Q: What surface of the target, a PqqD family protein from Nostocales, does this nanobody cover?
Target: MNQVTSILNQKLSIPENVLAQELNGEIVILNMDSETYYSLNSVGSRIWQLLANSENVETAMQQLLQIYLVDETALLRDVTEFVKELSKEELLISYDSQELEEESLL
Starting nanobody: QVQLVESGGGLVQAGGSLRLSCAASGSTSTLLSMGWYRQAPGKERELVAAIDFIPDTTYYADSVKGRFTISRDNAKNTVYLQMNSLKPEDTAVYYCAALKSKLGLYYWGQGTQVTVSS

Structure prediction before any mutation:
Amino acid sequence: MNQVTSILNQKLSIPENVLAQELNGEIVILNMDSETYYSLNSVGSRIWQLLANSENVETAMQQLLQIYLVDETALLRDVTEFVKELSKEELLISYDSQELEEESLL
Amino acid sequence: QVQLVESGGGLVQAGGSLRLSCAASGSTSTLLSMGWYRQAPGKERELVAAIDFIPDTTYYADSVKGRFTISRDNAKNTVYLQMNSLKPEDTAVYYCAALKSKLGLYYWGQGTQVTVSS
């Protein structure tokens, strides 16, 4: 089983019930279903939007490595945990999102 | 899935004190920091004070240094903001925020009103 390879091929999107507004270089987020507010700082905002607007996670990673001077293995670990946290809060979904939705029971 | 509940707001005369509390619940073991922001009507939200959990470090806005103190009780997953020598310009809704991800994911409370009368 290769969890890293599986995430790289995922295409992610922002659910329609998630409202986002840019404010002072940050994004303020409301999940309308949970009525929970979040925000992302400028780095997290860029990563979230890039993940949602890229062909797949691998493409987003390639762009992030061009923007930031960071080790690829460290970036992949951090992005993987970020995707996991955002999916748990239903701020990202994949086209194979059925497995991620099962973890939302937490 | 972190929920933040603020308390302790209210009406106070200038020069007075208030203590705000923010209780965090849910999956809190991986929180990286907590803090307080405020927003007055028609103004932008601004940081007031924050505490990082590792390392245990505090930060304050210049406008509140020496007057406000942030602290935490790890056993209760609660942070406090002691506000002394309050001024009318401290009037705002105060929001608790918690950081859960190195990449900047914050959770927010519903806010508590602080009103300082002259």
């Amino acid at each position: 089983m290769n969890q890293v390879t599986s995430i790289l091929n995922q295409k992610l999107s922002i659910p329609e019930n998630v409202l986002a507004q840019e404010l002072n270089g940050e994004i303020v987020i409301l999940n309308m279903d949970s009525e929970t507010y979040y925000s992302l700082n400028s780095v997290g905002s860029r990563i979230w939007q890039l993940l949602a607007n890229s062909e797949n996670v691998e493409t987003a990673m390639q762009q992030l490595l061009q923007i930031y001077l960071v080790d690829e293995t460290a970036l992949l670990r951090d992005v993987t945990e970020f995707v996991k946290e955002l999916s748990k809060e239903e701020l990202l979904i994949s086209y194979d999102s059925q497995e991620l939705e099962e973890e939302s029971l937490l | 899935q972190v929920q933040l509940v603020e308390s302790g707001g209210g009406l106070v005369q200038a020069g007075g004190s208030l203590r705000l509390s923010c209780a965090a619940s849910g999956s809190t073991s991986t929180l990286l920091s907590m803090g307080w922001y405020r927003q007055a009507p028609g103004k932008e939200r601004e940081l007031v004070a924050a505490i990082d959990f590792i390392p245990d470090t505090t930060y304050y806005a210049d406008s509140v240094k020496g007057r406000f103190t942030i602290s935490r009780d790890n056993a209760k997953n609660t942070v406090y903001l002691q506000m002394n020598s309050l001024k009318p310009e401290d009037t705002a809704v105060y929001y608790c925020a918690a950081l859960k991800s190195k990449l900047g994911l914050y959770y927010w409370g519903q806010g508590t009103q602080v009103t300082v009368s002259s």

A: It covers a strand around the target's Tyr38 and neighboring helices bearing hydrophobic and acidic residues, mainly through its CDR3 loop. Numbering is sequential along each chain, not by an antibody scheme. All structures and binding changes here are computational predictions rather than observations.

Q: What does Leu103Tyr/Gly104Asn do in CDR3? Leu103 rests against the target's Ile47, Asp78, Val79 and Phe82, with a backbone hydrogen bond to Gly44. Gly104 bonds to the target's Asn41 backbone.

A: Predicted affinity falls, and the variant has no reliable placement. Tyrosine may be too large or polar for leucine's site, though the substitutions are not separated.

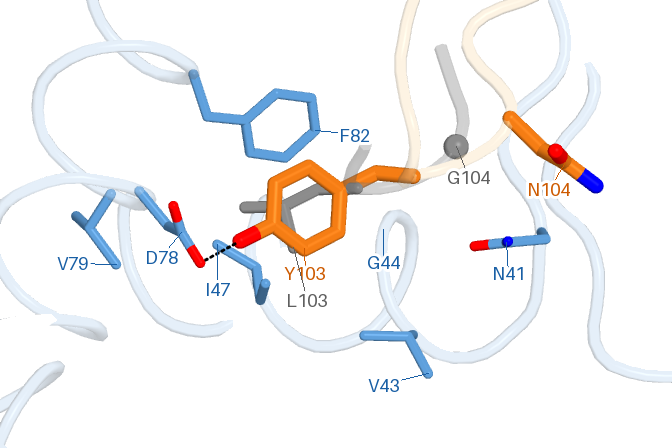
Leu103Tyr/Gly104Asn near the target's Asn41, Ile47 and Phe82, with old side chains gray, new ones orange and target residues blue. Each close-up shows one of several predicted models, with close polar atoms joined by dashes; the text counts only contacts that most of the models share.

Q: And Gly104Arg/Tyr106Asn? Gly104 has that Asn41 bond, while Tyr106 meets the target's Ser39 through packing and a backbone bond.

A: The calculation disfavors it. Its position on the target is uncertain, so contacts cannot explain why.

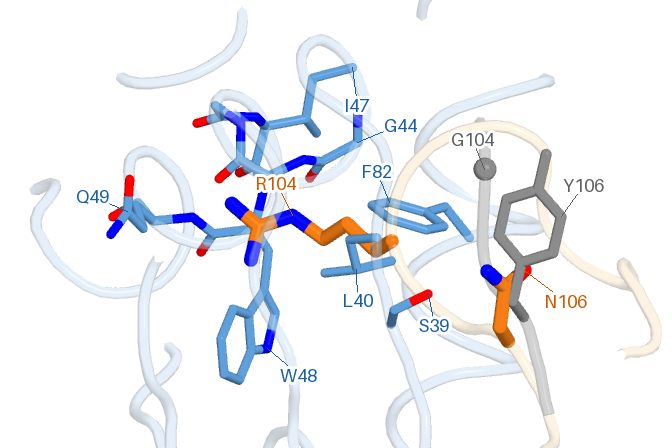
Gly104Arg/Tyr106Asn laid onto the parent's pose, with the target's Ser39, Gly44 and Ile47.

Q: Lys100, also in CDR3, forms a salt bridge with the target's Glu85. What about Lys100Met/Gly104Phe, which also changes the glycine beside Asn41?

A: This is expected to be a weaker binder. No dependable complex emerges, and either substitution could be responsible.

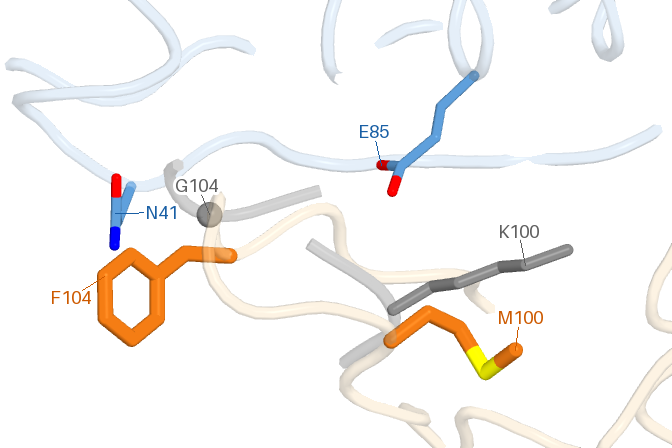
Lys100Met/Gly104Phe with the target's Asn41 and Glu85.

Q: How does Leu103His/Tyr107Phe fare? Leu103 sits between the target's helices; Tyr107 lies against its Tyr38 and Glu89, hydrogen bonding to the latter.

A: It scores below the parent, with an unresolved binding mode. A polar histidine plausibly suits the target's Ile47, Val79 and Phe82 poorly.

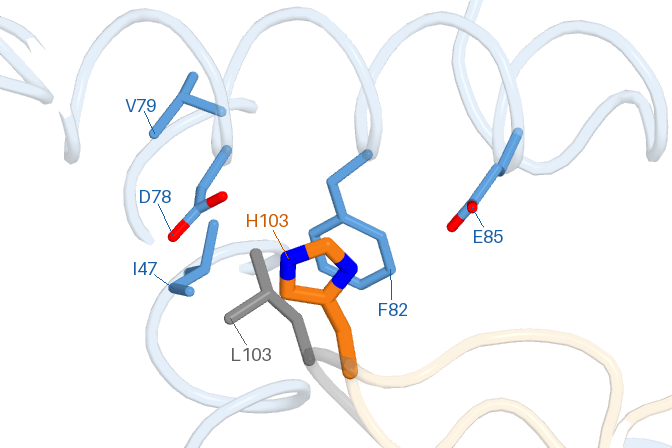
Leu103His with the target's Ile47, Val79 and Phe82.

Q: Leu105 nestles against the target's Tyr38, Leu40 and Leu86, and Tyr106 pairs with Ser39. What happens with Leu105Phe/Tyr106Asp?

A: The pair is computed to be unfavorable, and its contacts are uncertain. Phenylalanine might crowd leucine's site, or aspartate might be unwelcome near an acidic surface.

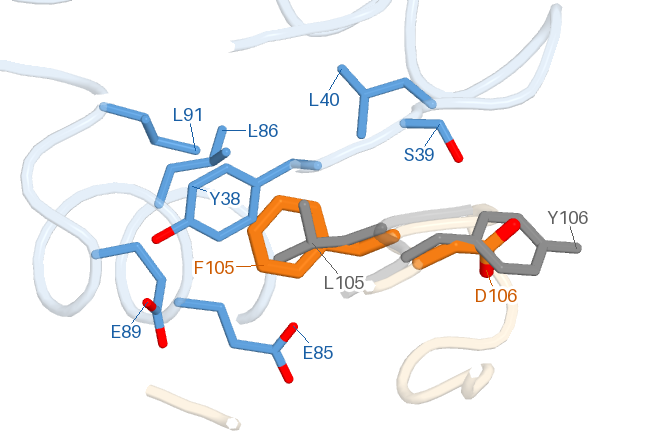
Leu105Phe/Tyr106Asp with the target's Tyr38, Ser39, Leu40 and Leu86.

Q: Leu103Val/Tyr107Thr shrinks the residues facing the target's Phe82 and Tyr38. What follows?

A: Predicted affinity is about unchanged, so the parent stays. Val103 keeps the target's Gly44, Ile47 and Phe82 but loses Asp78 and Val79. Thr107 touches only Tyr38, while the binder's Lys100 picks up Glu89. Smaller side chains seem tolerable here, although opposing effects could cancel.

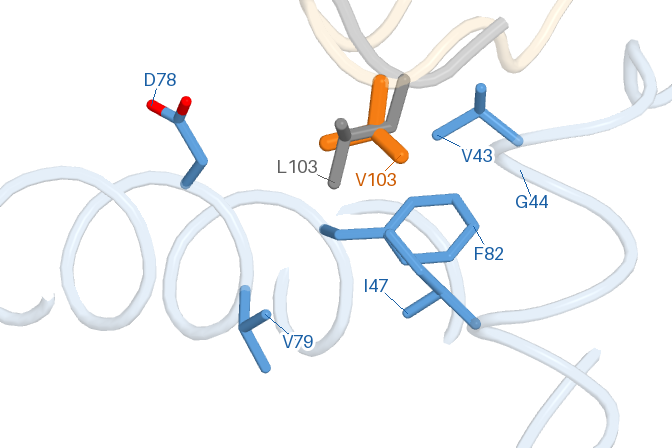
Leu103Val with the target's Gly44, Ile47, Val79 and Phe82.

Q: What about Ser101Arg/Leu103Val? Ser101 only grazes the target's Phe82, which Leu103 contacts fully.

A: This variant scores below the parent and cannot be placed with confidence. Since valine was tolerated in another pairing, arginine is the likelier cause.

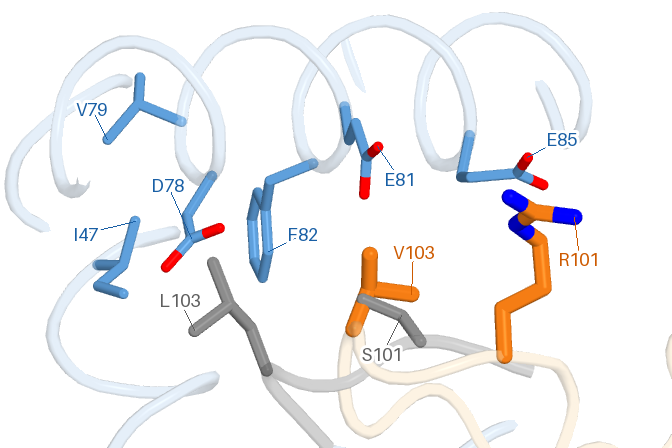
Ser101Arg/Leu103Val with the target's Glu81, Phe82 and Glu85.

Q: Met34, in the binder's CDR1, has no lasting target contact, whereas Tyr107 hydrogen bonds to the target's Glu89. How does Met34Val/Tyr107Phe do?

A: The calculation favors it, and it becomes the parent. Phe107 still lies against the target's Tyr38 and Glu89, without the hydrogen bond, and Val34 makes no consistent contact. The hydroxyl appears dispensable, but the contacts explain neither the gain nor which substitution supplies it.

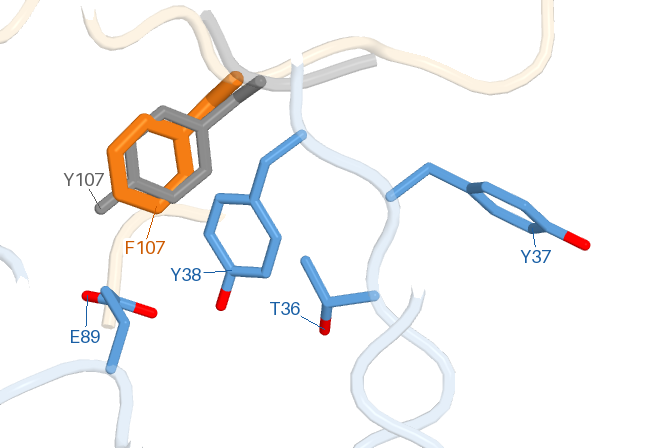
Tyr107Phe with the target's Tyr38 and Glu89.

Q: From this parent, what does Gly104Tyr/Phe107Tyr do? The old residues touch the target's Asn41, and its Tyr38 and Glu89, respectively.

A: Predicted affinity falls sharply, leaving no trustworthy pose. The starting design accommodates Tyr107, so suspicion rests more on a bulky ring at position 104.

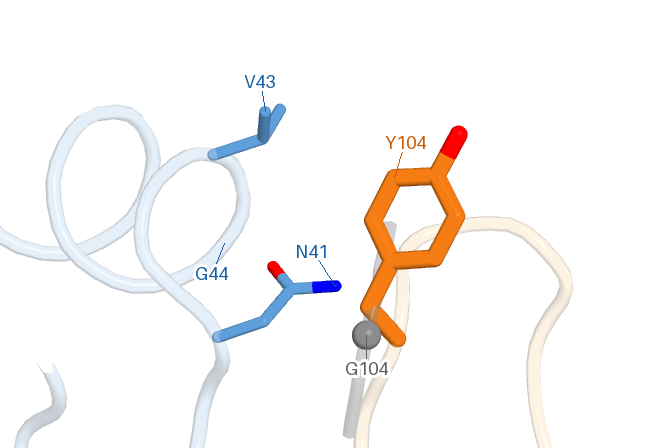
Gly104Tyr with the target's Asn41, Val43 and Gly44.

Q: And Ser101Arg/Gly104Gln, replacing the serine that brushes the target's Phe82 and the glycine bonded to Asn41?

A: It is expected to be a much weaker binder, and its placement is unclear. Both substitutions lengthen small residues, so crowding is possible.

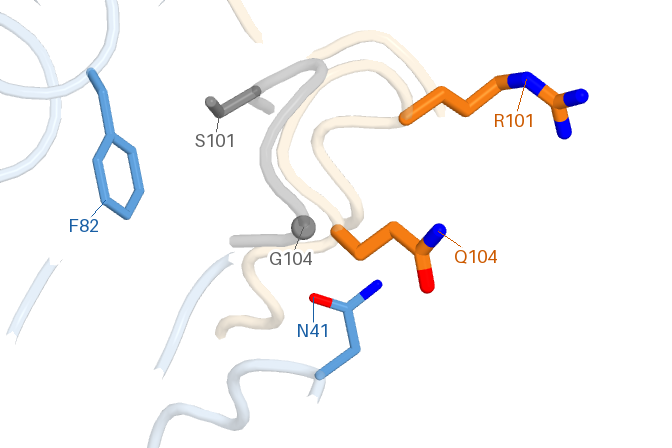
Ser101Arg/Gly104Gln with the target's Asn41 and Phe82.

Q: Tyr106 makes its backbone bond to the target's Ser39, and Phe107 leans on Tyr38 and Glu89. What of Tyr106Ile/Phe107Trp?

A: This is disfavored by the calculation, with no settled arrangement. Tryptophan may be too large, though isoleucine could also contribute.

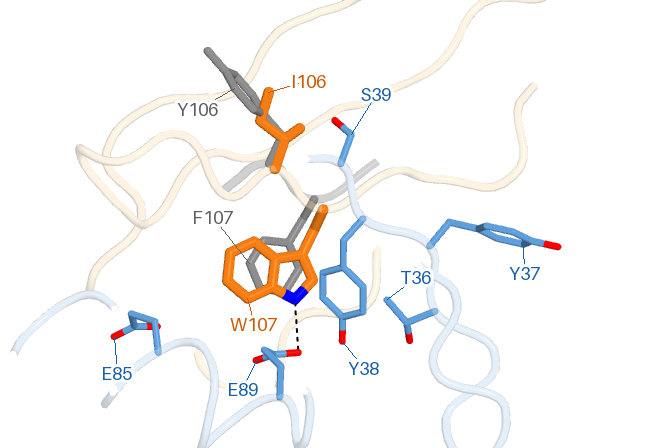
Tyr106Ile/Phe107Trp with the target's Tyr38, Ser39 and Glu89.

Q: Leu32Lys/Val34Met changes CDR1 residues that make no regular contact with the target. How does it compare?

A: It scores below the parent, and the modelled complex is unreliable. Contacts offer no explanation; an indirect effect on loop shape is conceivable.

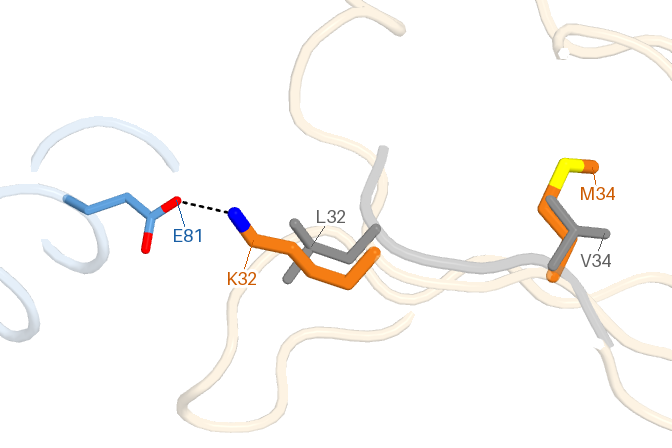
Leu32Lys/Val34Met with the target's Glu81.

Q: Lys100 pairs with the target's Glu85 but also sits near its like-charged Lys88, and Lys102 just reaches Asp78. What does Lys100Leu/Lys102Arg do?

A: Predicted affinity rises greatly, making this the parent. Leu100 lies against the target's Glu89, and Arg102 forms a salt bridge with Asp78. The binder's Val2 gains a backbone hydrogen bond to Glu89, while Phe107 trades Glu89 for the target's Thr36. Relieving repulsion and adding these contacts may outweigh the lost Glu85 bridge, but neither substitution can claim the credit alone.

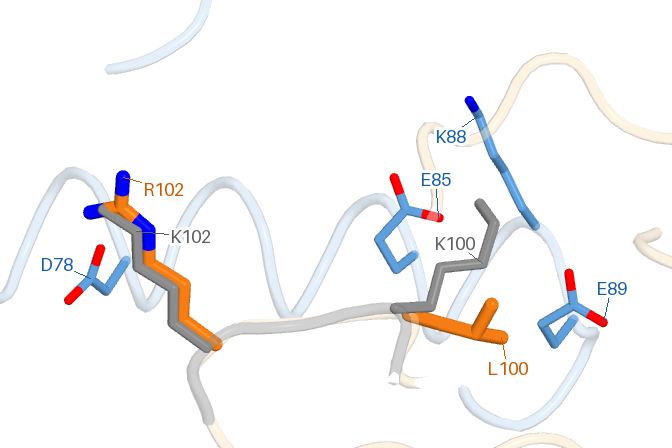
Lys100Leu/Lys102Arg with the target's Asp78, Glu85, Lys88 and Glu89.

Q: Phe107 now touches the target's Thr36 and Tyr38. What about Phe107Val alone?

A: It is computed to be favorable and is carried forward. Val107 keeps only Tyr38, so extra contact is not the reason. Valine's preference for extended backbones may suit this segment, whose neighbors pair with the target's strand.

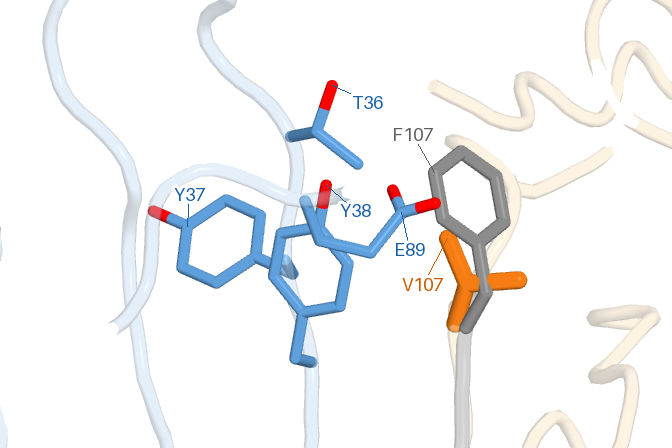
Phe107Val with the target's Thr36 and Tyr38.

Q: In this parent, Arg102 merely skims the target's Glu81, and Val107 rests on Tyr38. How does Arg102Tyr/Val107Tyr fare?

A: It scores far below the parent. Tyr102 finds no stable partner, while Tyr107 touches the target's Thr36 and Tyr38. The binder's Val2 loses its bond to Glu89, Ser101 its contact with Glu85, and Leu103 its bond to Gly44. The rings may shift the loop, and losing a positive charge near acidic residues may also cost.

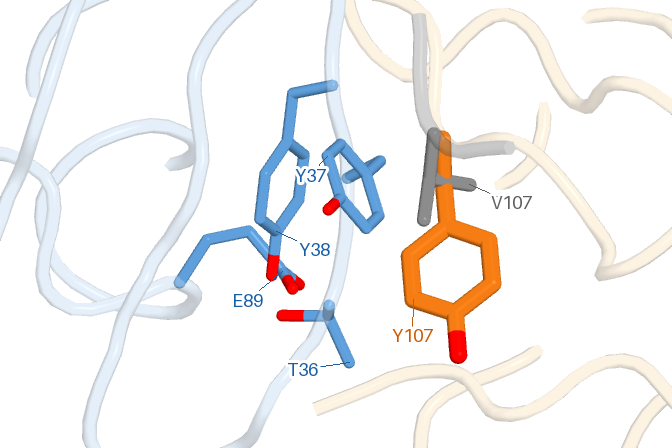
Val107Tyr with the target's Thr36, Tyr38 and Glu89.

Q: What does Gly104Asn do alone, given glycine's backbone bond to the target's Asn41?

A: The calculation finds little difference, and the parent is kept. Asn104 touches Asn41 without that bond. The binder's Leu100 gains the target's Tyr38 and Arg102 a backbone bond to Glu81, while Ser101 loses Glu85 and Leu103 its Gly44 bond. These changes apparently balance. Glycine is therefore replaceable here, which suggests tyrosine was the main problem in Leu103Tyr/Gly104Asn, albeit on a different parent.

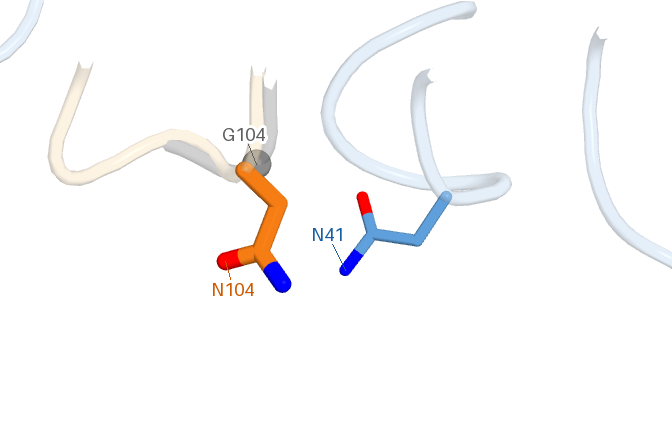
Gly104Asn with the target's Asn41.

Q: Which design is best overall?

A: The one carrying Met34Val/Lys100Leu/Lys102Arg/Tyr107Val. It is expected to be a much stronger binder than the start, and its interface is modelled with confidence.
Its sequence: QVQLVESGGGLVQAGGSLRLSCAASGSTSTLLSVGWYRQAPGKERELVAAIDFIPDTTYYADSVKGRFTISRDNAKNTVYLQMNSLKPEDTAVYYCAALLSRLGLYVWGQGTQVTVSS

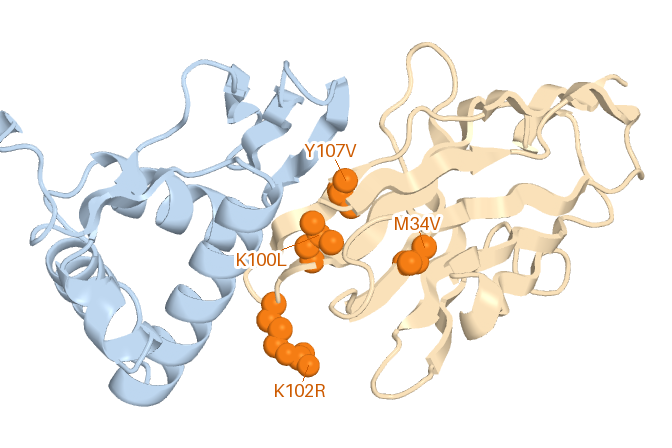
The whole final complex, target pale blue and binder pale orange, with side chains that differ from the start as orange spheres.

Q: What does this target want from a binder?

A: The predictions favor a loop whose backbone pairs with the target: binder residues 103, 104, 106 and 108 bond to its Gly44, Asn41, Ser39 and Tyr37, respectively. Aliphatic side chains supply much of the packing, Leu103 against the target's Ile47, Val79 and Phe82, and Leu105 against its Tyr38, Leu40 and Leu86. The framework's Trp108, never varied, covers the target's Tyr37 and Tyr38, while Gln1 and Val2 engage Glu89.

Valine is preferred to phenylalanine at binder position 107, and glycine or asparagine serves at 104. Leucine at 100 and arginine at 102 are favored as a pair, although the Asp78 salt bridge does not persist in the final model. Ser101 hydrogen bonds to the target's Glu81.

The calculations argue against rings at binder positions 103 to 105, long side chains at 101 or 104, and replacing Tyr106. Those warnings all come from paired substitutions, so the blame on any single residue remains an inference.